Interviewer: Which surface of the target does this antibody Fv cover?

Designer: The target is a DUF3081 domain-containing protein from Ferrimonas. The Fv covers one face of a helix, neighbouring strands and loops, including a loop rich in aspartate. Structures and outcomes here are all computed estimates rather than measurements.

Interviewer: The target sequence is: MSERIDVAPALHAVQLVIENGEVCPQGYKFEGFVADSDNDGYNVSLSHGAVELSIGFHNAYTLKSPNDAATERFLDCINQLLAGKKQGWVSH

The starting Fv, numbered sequentially along each chain, is: VH: QVQLVQSGAEVKKPGSSVKVSCKASGGTFNDYSISWVRQAPGQGLEWMGRIIPVVDLTNYAQKFQGRVTITADKSTSTAYMELSSLRSEDTAVYYCARSKKPKGPFGGALGYWGQGTLVTVSS VL: DIQMTQSPSSVSASVGDRVTITCRASQGVNNYLAWYQQTPGKAPKLLIYAASSLQSGVPSRFSGSGSGTDFTLTISSLQPEDFATYYCQQTRYARATFGPGTKVDIK

Here is the predicted structure of the unmutated complex.
Amino acid sequence: MSERIDVAPALHAVQLVIENGEVCPQGYKFEGFVADSDNDGYNVSLSHGAVELSIGFHNAYTLKSPNDAATERFLDCINQLLAGKKQGWVSH
Amino acid sequence: QVQLVQSGAEVKKPGSSVKVSCKASGGTFNDYSISWVRQAPGQGLEWMGRIIPVVDLTNYAQKFQGRVTITADKSTSTAYMELSSLRSEDTAVYYCARSKKPKGPFGGALGYWGQGTLVTVSS
Amino acid sequence: DIQMTQSPSSVSASVGDRVTITCRASQGVNNYLAWYQQTPGKAPKLLIYAASSLQSGVPSRFSGSGSGTDFTLTISSLQPEDFATYYCQQTRYARATFGPGTKVDIK
């Protein structure tokens, strides 16, 4: 597993999940993701399957993941979500 | 002491865009949520969206998705709200507001408000 | 998005009266609930944050209570400067939502 996750793609995914998702008790859900942020962004989180990424200010983060393979799939899912936006699958 | 100063009133034609600025002074800017709230004449407060400059996270109310863009310039402590495809019902006072800095996850209350910017859209 | 309702929509009251305003969220918002006061022609002013915490400089006659979905703002003894419109706002979610407002008028 690499040493550091780049949080910028994950923050873009959070924004996209909130933009297109449905409100639920845990935040917003879209395309298998759950993203959560309160209005002032003190705690921001993104989860998919068994993996949860919590993002704080100043590039702090905490990753909960069962193993490196699950983490790699999670990062791939983020990239697929962002690629789907470029292809315009996000409904208006 | 935090102060938010907004750009001046504007008169616009339907179909055009407006960009309102909000300059913060007297405190840190980048770690706070900056919200835009509008109020049509005789109507209630309507939340439009917010930006958190330090993480560049922006979210909009569903009603304005696709028409509003909120940005921030961290170097000048200035937030911007641009609303496109203006209609007469967009006539309102537009406020910027900065979140209060409460400890813990209970924040987001808007402790500081700009003076408001009247935008008039006349056909 | 979370729908916020307020009751009553308006109330006529006299100086010295106790006024109670309620706010309801369509889903739980924990204590992420703020109350604002607005007089005509002015920007809103924060009164209460975190459901029950009094903002600095706000008179102690104002108090807030509730959690989850049901919230109350109380003015224990109405003063002349308190005739205004009051709004609740949830901030639990990234997309915050204001209530429709409650106008407090002189009787």

We begin with VH S35R, where the serine only grazes the target's Asn39. Does it weaken or strengthen the grip?

Designer: It strengthens the predicted grip and becomes the incumbent, our best design so far. VH Arg35 rests against the target's Asn39 and forms a salt bridge with Asp40. The long, positive side chain probably reaches a carboxylate that serine cannot.

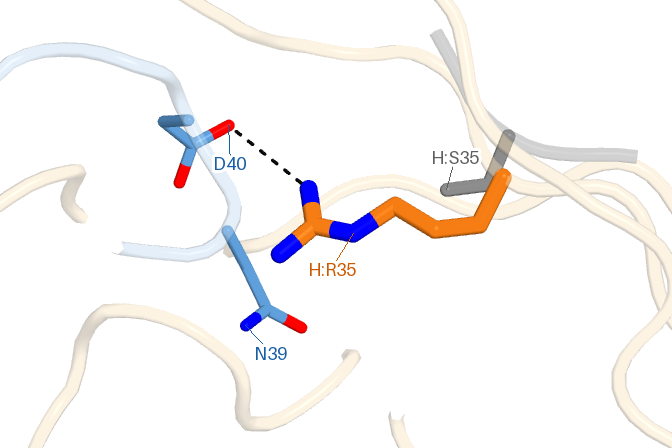
VH S35R beside target Asn39 and Asp40, with the old side chain gray, the new one orange and target residues blue. Dashes in these pictures mark polar contacts in a single prediction; the text counts only contacts that most of the models share.

Interviewer: Next is VL R92Y+Y93W. Arg92 pairs with the target's Asp36 and hydrogen-bonds to its Pro25 backbone. Tyr93 lies against target Val23, Gly27 and Tyr28 and bonds to the Cys24 backbone. Is complex formation favoured or disfavoured?

Designer: Strongly disfavoured in the prediction, with no reliable placement of the Fv. Losing the charge or enlarging the ring could each be responsible.

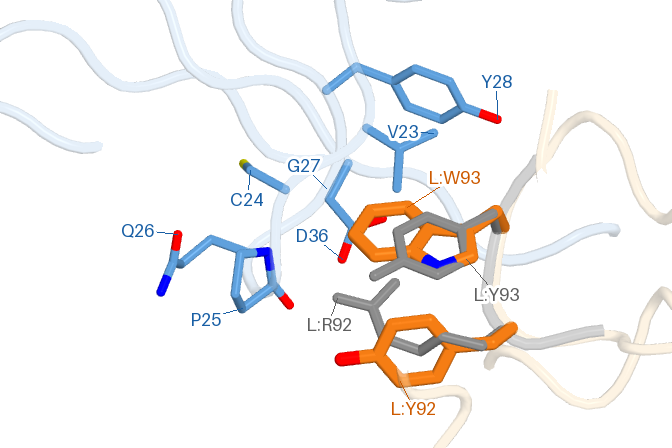
VL R92Y+Y93W laid onto the earlier pose, near target Val23 to Tyr28 and Asp36.

Interviewer: Does VL Y93K, replacing that same tyrosine alone, make a weaker binder?

Designer: Yes, a much weaker predicted binder, again without a trustworthy pose. Lysine presumably cannot supply the flat ring and hydroxyl that fit this target loop.

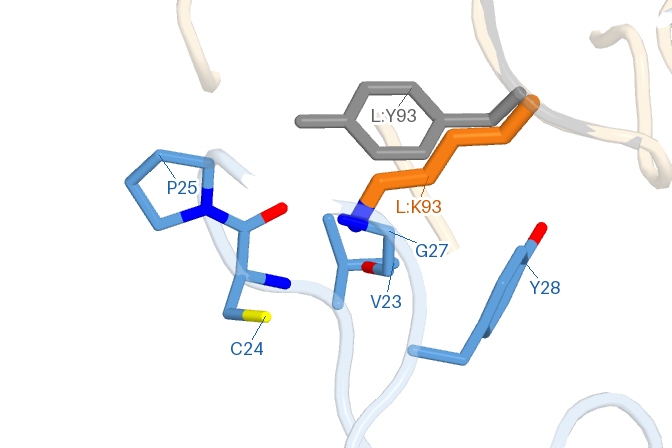
VL Y93K laid onto the earlier pose, near target Val23, Cys24, Gly27 and Tyr28.

Interviewer: VL R92H replaces the partner of target Asp36 and Pro25. Is it a poorer binder than the incumbent?

Designer: Yes, far poorer, as modelled. VL His92 makes no lasting target contact. Shorter and mostly uncharged, it probably cannot maintain the salt bridge.

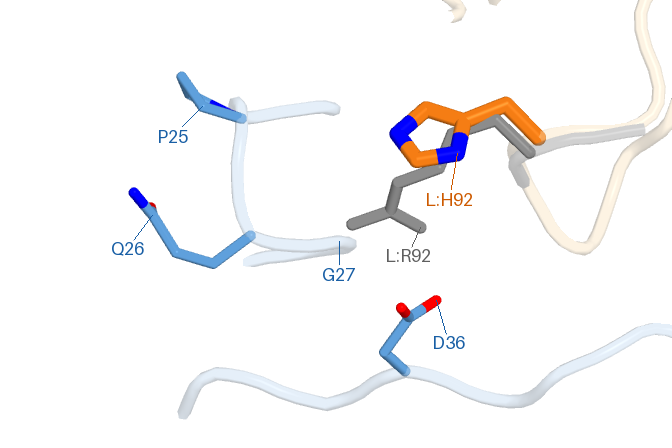
VL R92H near target Pro25 and Asp36.

Interviewer: In VH V54P+S99D, the valine touches the target's Phe57 and the serine hydrogen-bonds to its Asp40. What happens to the grip?

Designer: It is predicted to weaken. VH Pro54 touches the target's Tyr42 instead, while VH Asp99 puts a negative charge beside Asp40, and VH Ser33 loses hydrogen bonds. Repulsion is plausible, but neither mutation is isolated.

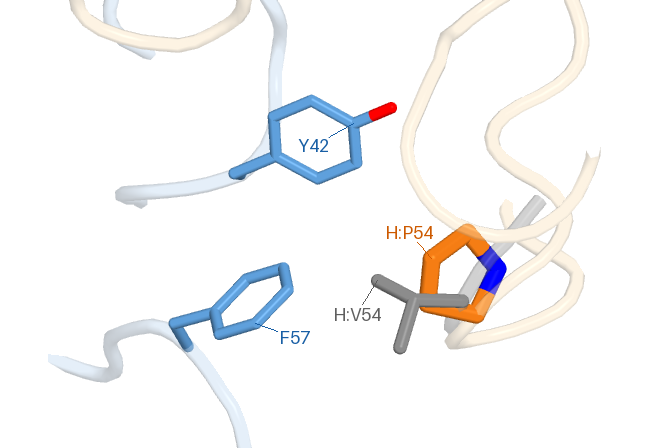
VH V54P near target Tyr42 and Phe57.

Interviewer: VH Pro102 sits against the target's Tyr42. Does P102Y favour the complex?

Designer: The calculation disfavours it. VH Tyr102 leaves that contact and merely brushes target Asp40. Proline's compact ring may both fit better and hold CDR-H3 in shape.

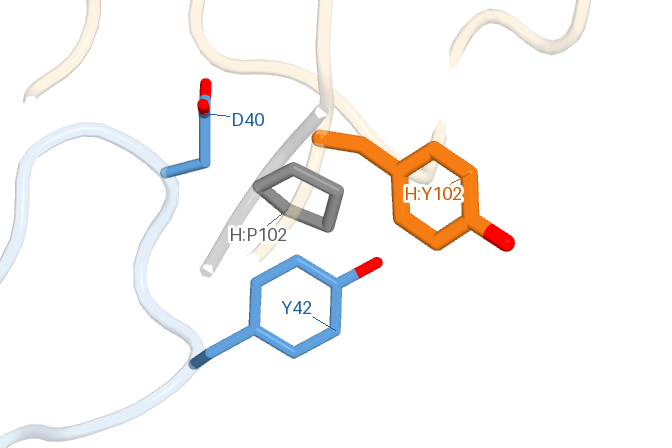
VH P102Y near target Asp40 and Tyr42.

Interviewer: VH Asn59 rests on Ile18 in the target's helix. Does N59Y make the binder weaker?

Designer: Much weaker, by prediction, and no dependable pose emerges. There may be too little room for a ring against the helix.

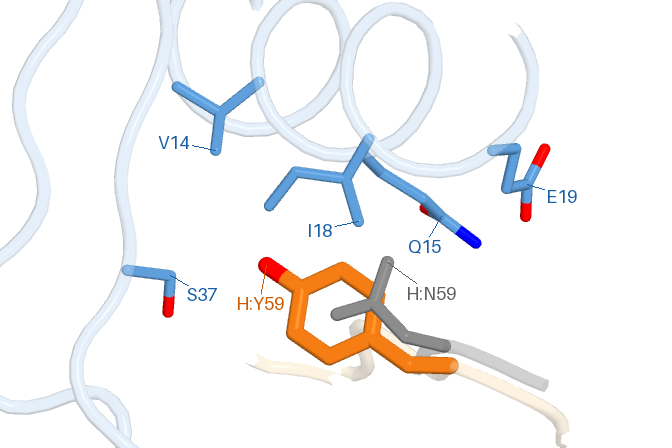
VH N59Y near target Gln15, Ile18 and Glu19.

Interviewer: VL R92Y+R95F replaces the partner of target Asp36 along with Arg95, which hydrogen-bonds to the target's Ile18 and Glu19 backbones and, through its own backbone, to Tyr28. Is this a poorer binder?

Designer: Far poorer in the model, with the pose uncertain. Losing VL Arg92 is a suspect, given the histidine result, but this step cannot apportion blame.

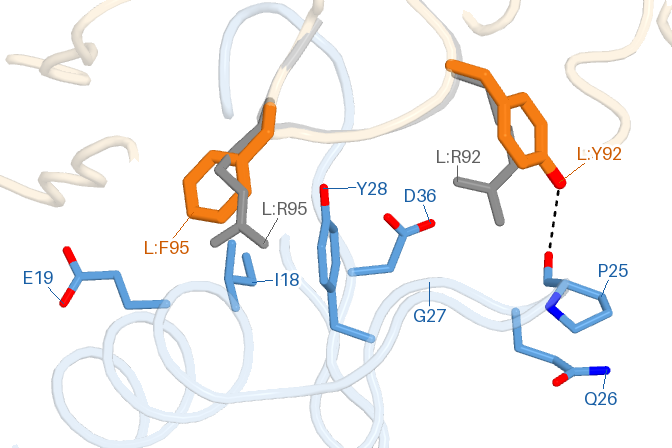
VL R92Y+R95F near target Ile18, Glu19, Tyr28 and Asp36.

Interviewer: And VL R95F alone, at that site by target Ile18, Glu19 and Tyr28: a tighter or looser grip?

Designer: Looser, as computed, though less drastically. VL Phe95 lies against all three and keeps the backbone bond to Tyr28, but loses arginine's side-chain bonds. The ring may fit awkwardly; the contacts don't settle it. The milder loss suggests R92Y adds harm in the pair.

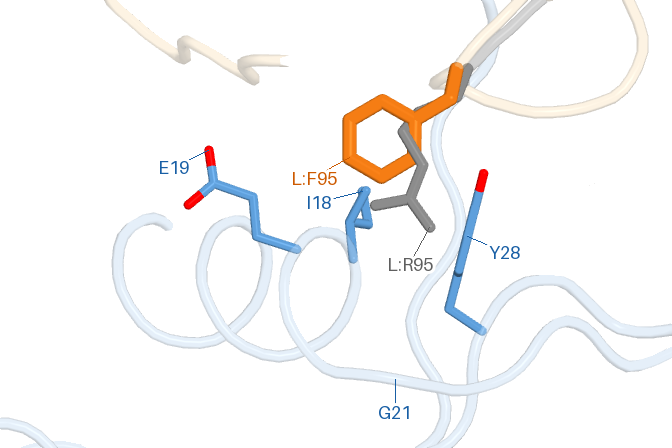
VL R95F near target Ile18, Glu19 and Tyr28.

Interviewer: VH Arg50 hydrogen-bonds to the target's Ser37 and the backbones of Asp38 and Asn39. Is formation favoured by R50K?

Designer: It is predicted to be heavily disfavoured. VH Lys50 keeps only the bond to Asn39. The charge is unchanged, so arginine's broad array of hydrogen-bond donors probably matters.

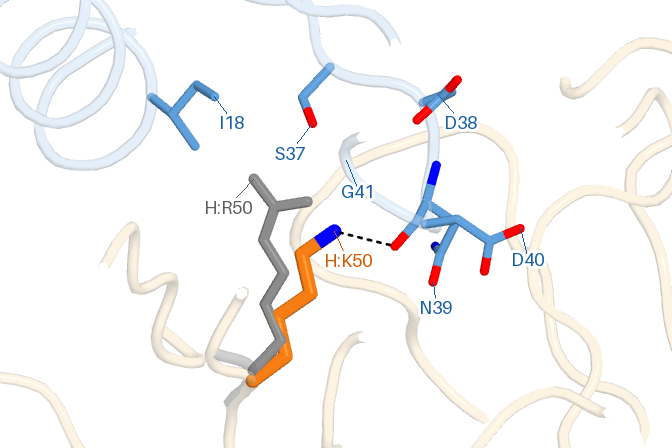
VH R50K near target Ser37, Asp38 and Asn39.

Interviewer: VL Gln27 just skims the target's Val23. Does Q27S weaken binding?

Designer: Predicted binding is about equivalent, so the incumbent stays. VL Ser27 has no persistent contact, suggesting this edge contributes little.

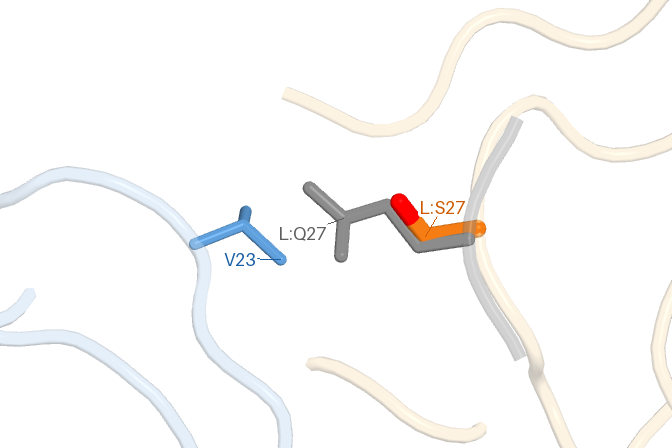
VL Q27S near target Val23.

Interviewer: Now VL Y32L+R95L. Tyr32 has no stable target contact in the incumbent, and Arg95 bonds to target Ile18, Glu19 and Tyr28. Is it a poorer binder?

Designer: No, a better predicted binder, and the new incumbent. VL Leu95 nestles against the target's Ile18 and Tyr28, keeping the backbone bond, while VL Leu32 stays clear. Leucine may suit this hydrophobic patch better than a rigid ring, but neither mutation alone can claim the gain.

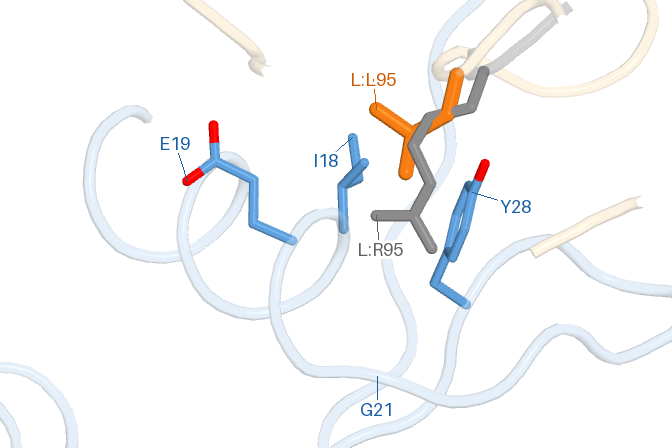
VL R95L near target Ile18, Glu19 and Tyr28.

Interviewer: VH R35S restores serine where arginine meets the target's Asn39 and Asp40. How does the grip respond?

Designer: The modelled grip weakens. VH Ser35 hardly reaches Asn39 and the salt bridge disappears, supporting the value of a positive charge here.

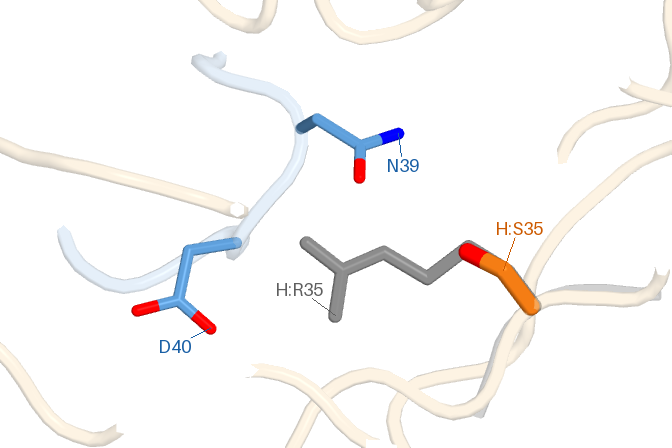
VH R35S near target Asn39 and Asp40.

Interviewer: VH N59H + VL Y93L changes the asparagine on target Ile18 and the tyrosine on the target's Val23 to Tyr28 stretch. Favoured or disfavoured?

Designer: Sharply disfavoured, the prediction says. VH His59 touches target Gln15 and Ile18. VL Leu93 keeps the packing but loses the bond to the target's Cys24 backbone. Both positions have resisted change before, so either could be responsible.

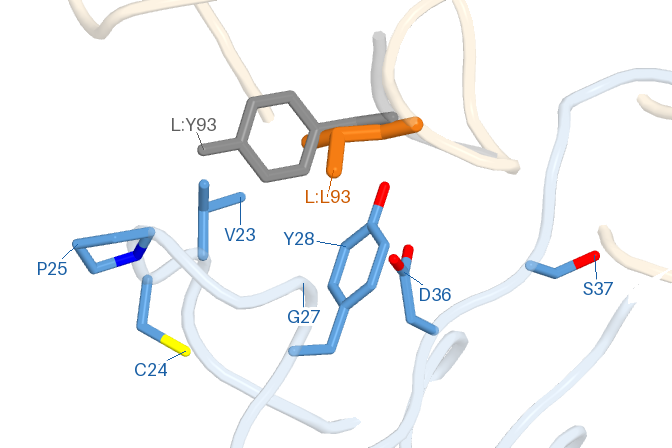
VL Y93L near target Val23, Cys24, Gly27 and Tyr28.

Interviewer: Does VH R35K, replacing the arginine at target Asn39 and Asp40, give a weaker binder?

Designer: No, a roughly equivalent one by prediction, and arginine stays. VH Lys35 preserves both the packing and the salt bridge, so charge and reach seem sufficient.

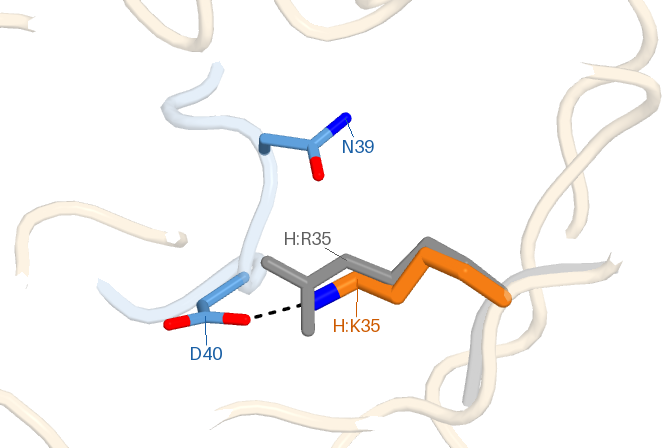
VH R35K near target Asn39 and Asp40.

Interviewer: VH Ser33 bonds to the target's Asn39 backbone and touches Asp40. Is S33G poorer than the incumbent?

Designer: It is computed to be about equal and is not kept. VH Gly33 loses those contacts, but VH Arg35 gains hydrogen bonds to Asn39, which may compensate.

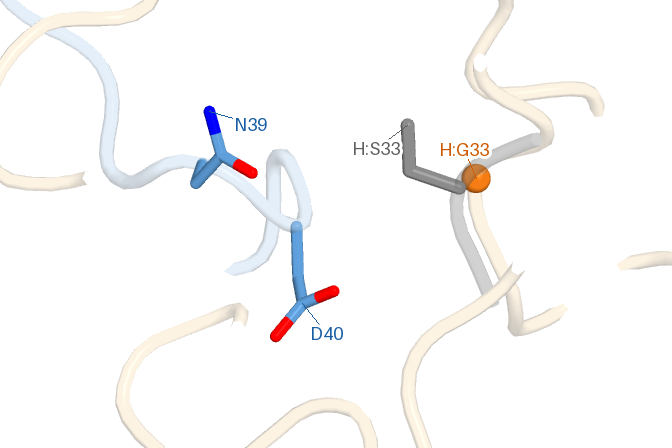
VH S33G near target Asn39 and Asp40.

Interviewer: VH Val55 touches the target's Leu11. Does V55I weaken or strengthen the grip?

Designer: It strengthens the predicted grip and is kept. VH Ile55 contacts both Leu11 and Phe57 of the target, its extra carbon probably filling hydrophobic space between them.

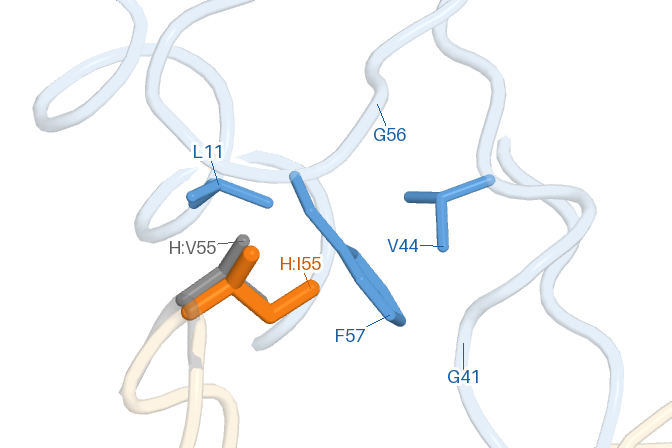
VH V55I near target Leu11 and Phe57.

Interviewer: Which design is best overall?

Designer: The one carrying VH S35R+V55I and VL Y32L+R95L, predicted to bind far better than the start, with a confidently modelled interface.

Its sequence is: VH: QVQLVQSGAEVKKPGSSVKVSCKASGGTFNDYSIRWVRQAPGQGLEWMGRIIPVIDLTNYAQKFQGRVTITADKSTSTAYMELSSLRSEDTAVYYCARSKKPKGPFGGALGYWGQGTLVTVSS VL: DIQMTQSPSSVSASVGDRVTITCRASQGVNNLLAWYQQTPGKAPKLLIYAASSLQSGVPSRFSGSGSGTDFTLTISSLQPEDFATYYCQQTRYALATFGPGTKVDIK

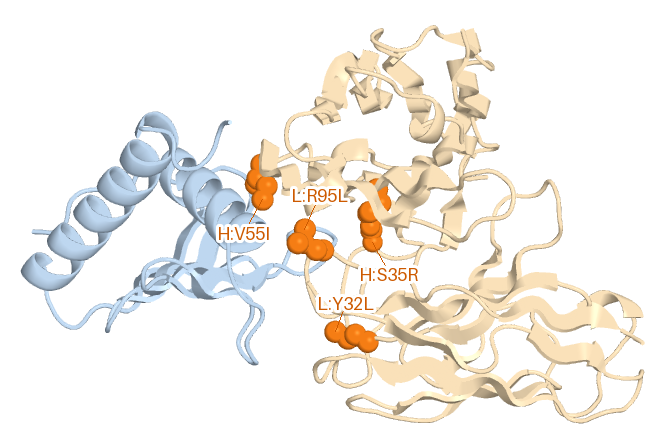
The final complex, target pale blue and binder pale orange, with side chains that differ from the start as orange spheres.

Interviewer: What does this target want from a binder?

Designer: The predictions favour positive charges and hydrogen-bond donors around the target's Asp36 to Asp40 stretch: arginine or lysine at VH 35, and arginine at VH 50 and VL 92. They favour tyrosine at VL 93 against the target's Val23 to Tyr28, and proline at VH 102 against its Tyr42. Aliphatic side chains suit the hydrophobic patches: isoleucine at VH 55 and, with VL Leu32 alongside, leucine at VL 95.

VH 33 and VL 27 tolerate smaller residues. The predictions argue against aromatic rings at VH 59, VH 102, VL 92 and VL 95, against lysine at VH 50 or VL 93, and, more tentatively, against a negative charge beside the target's Asp40.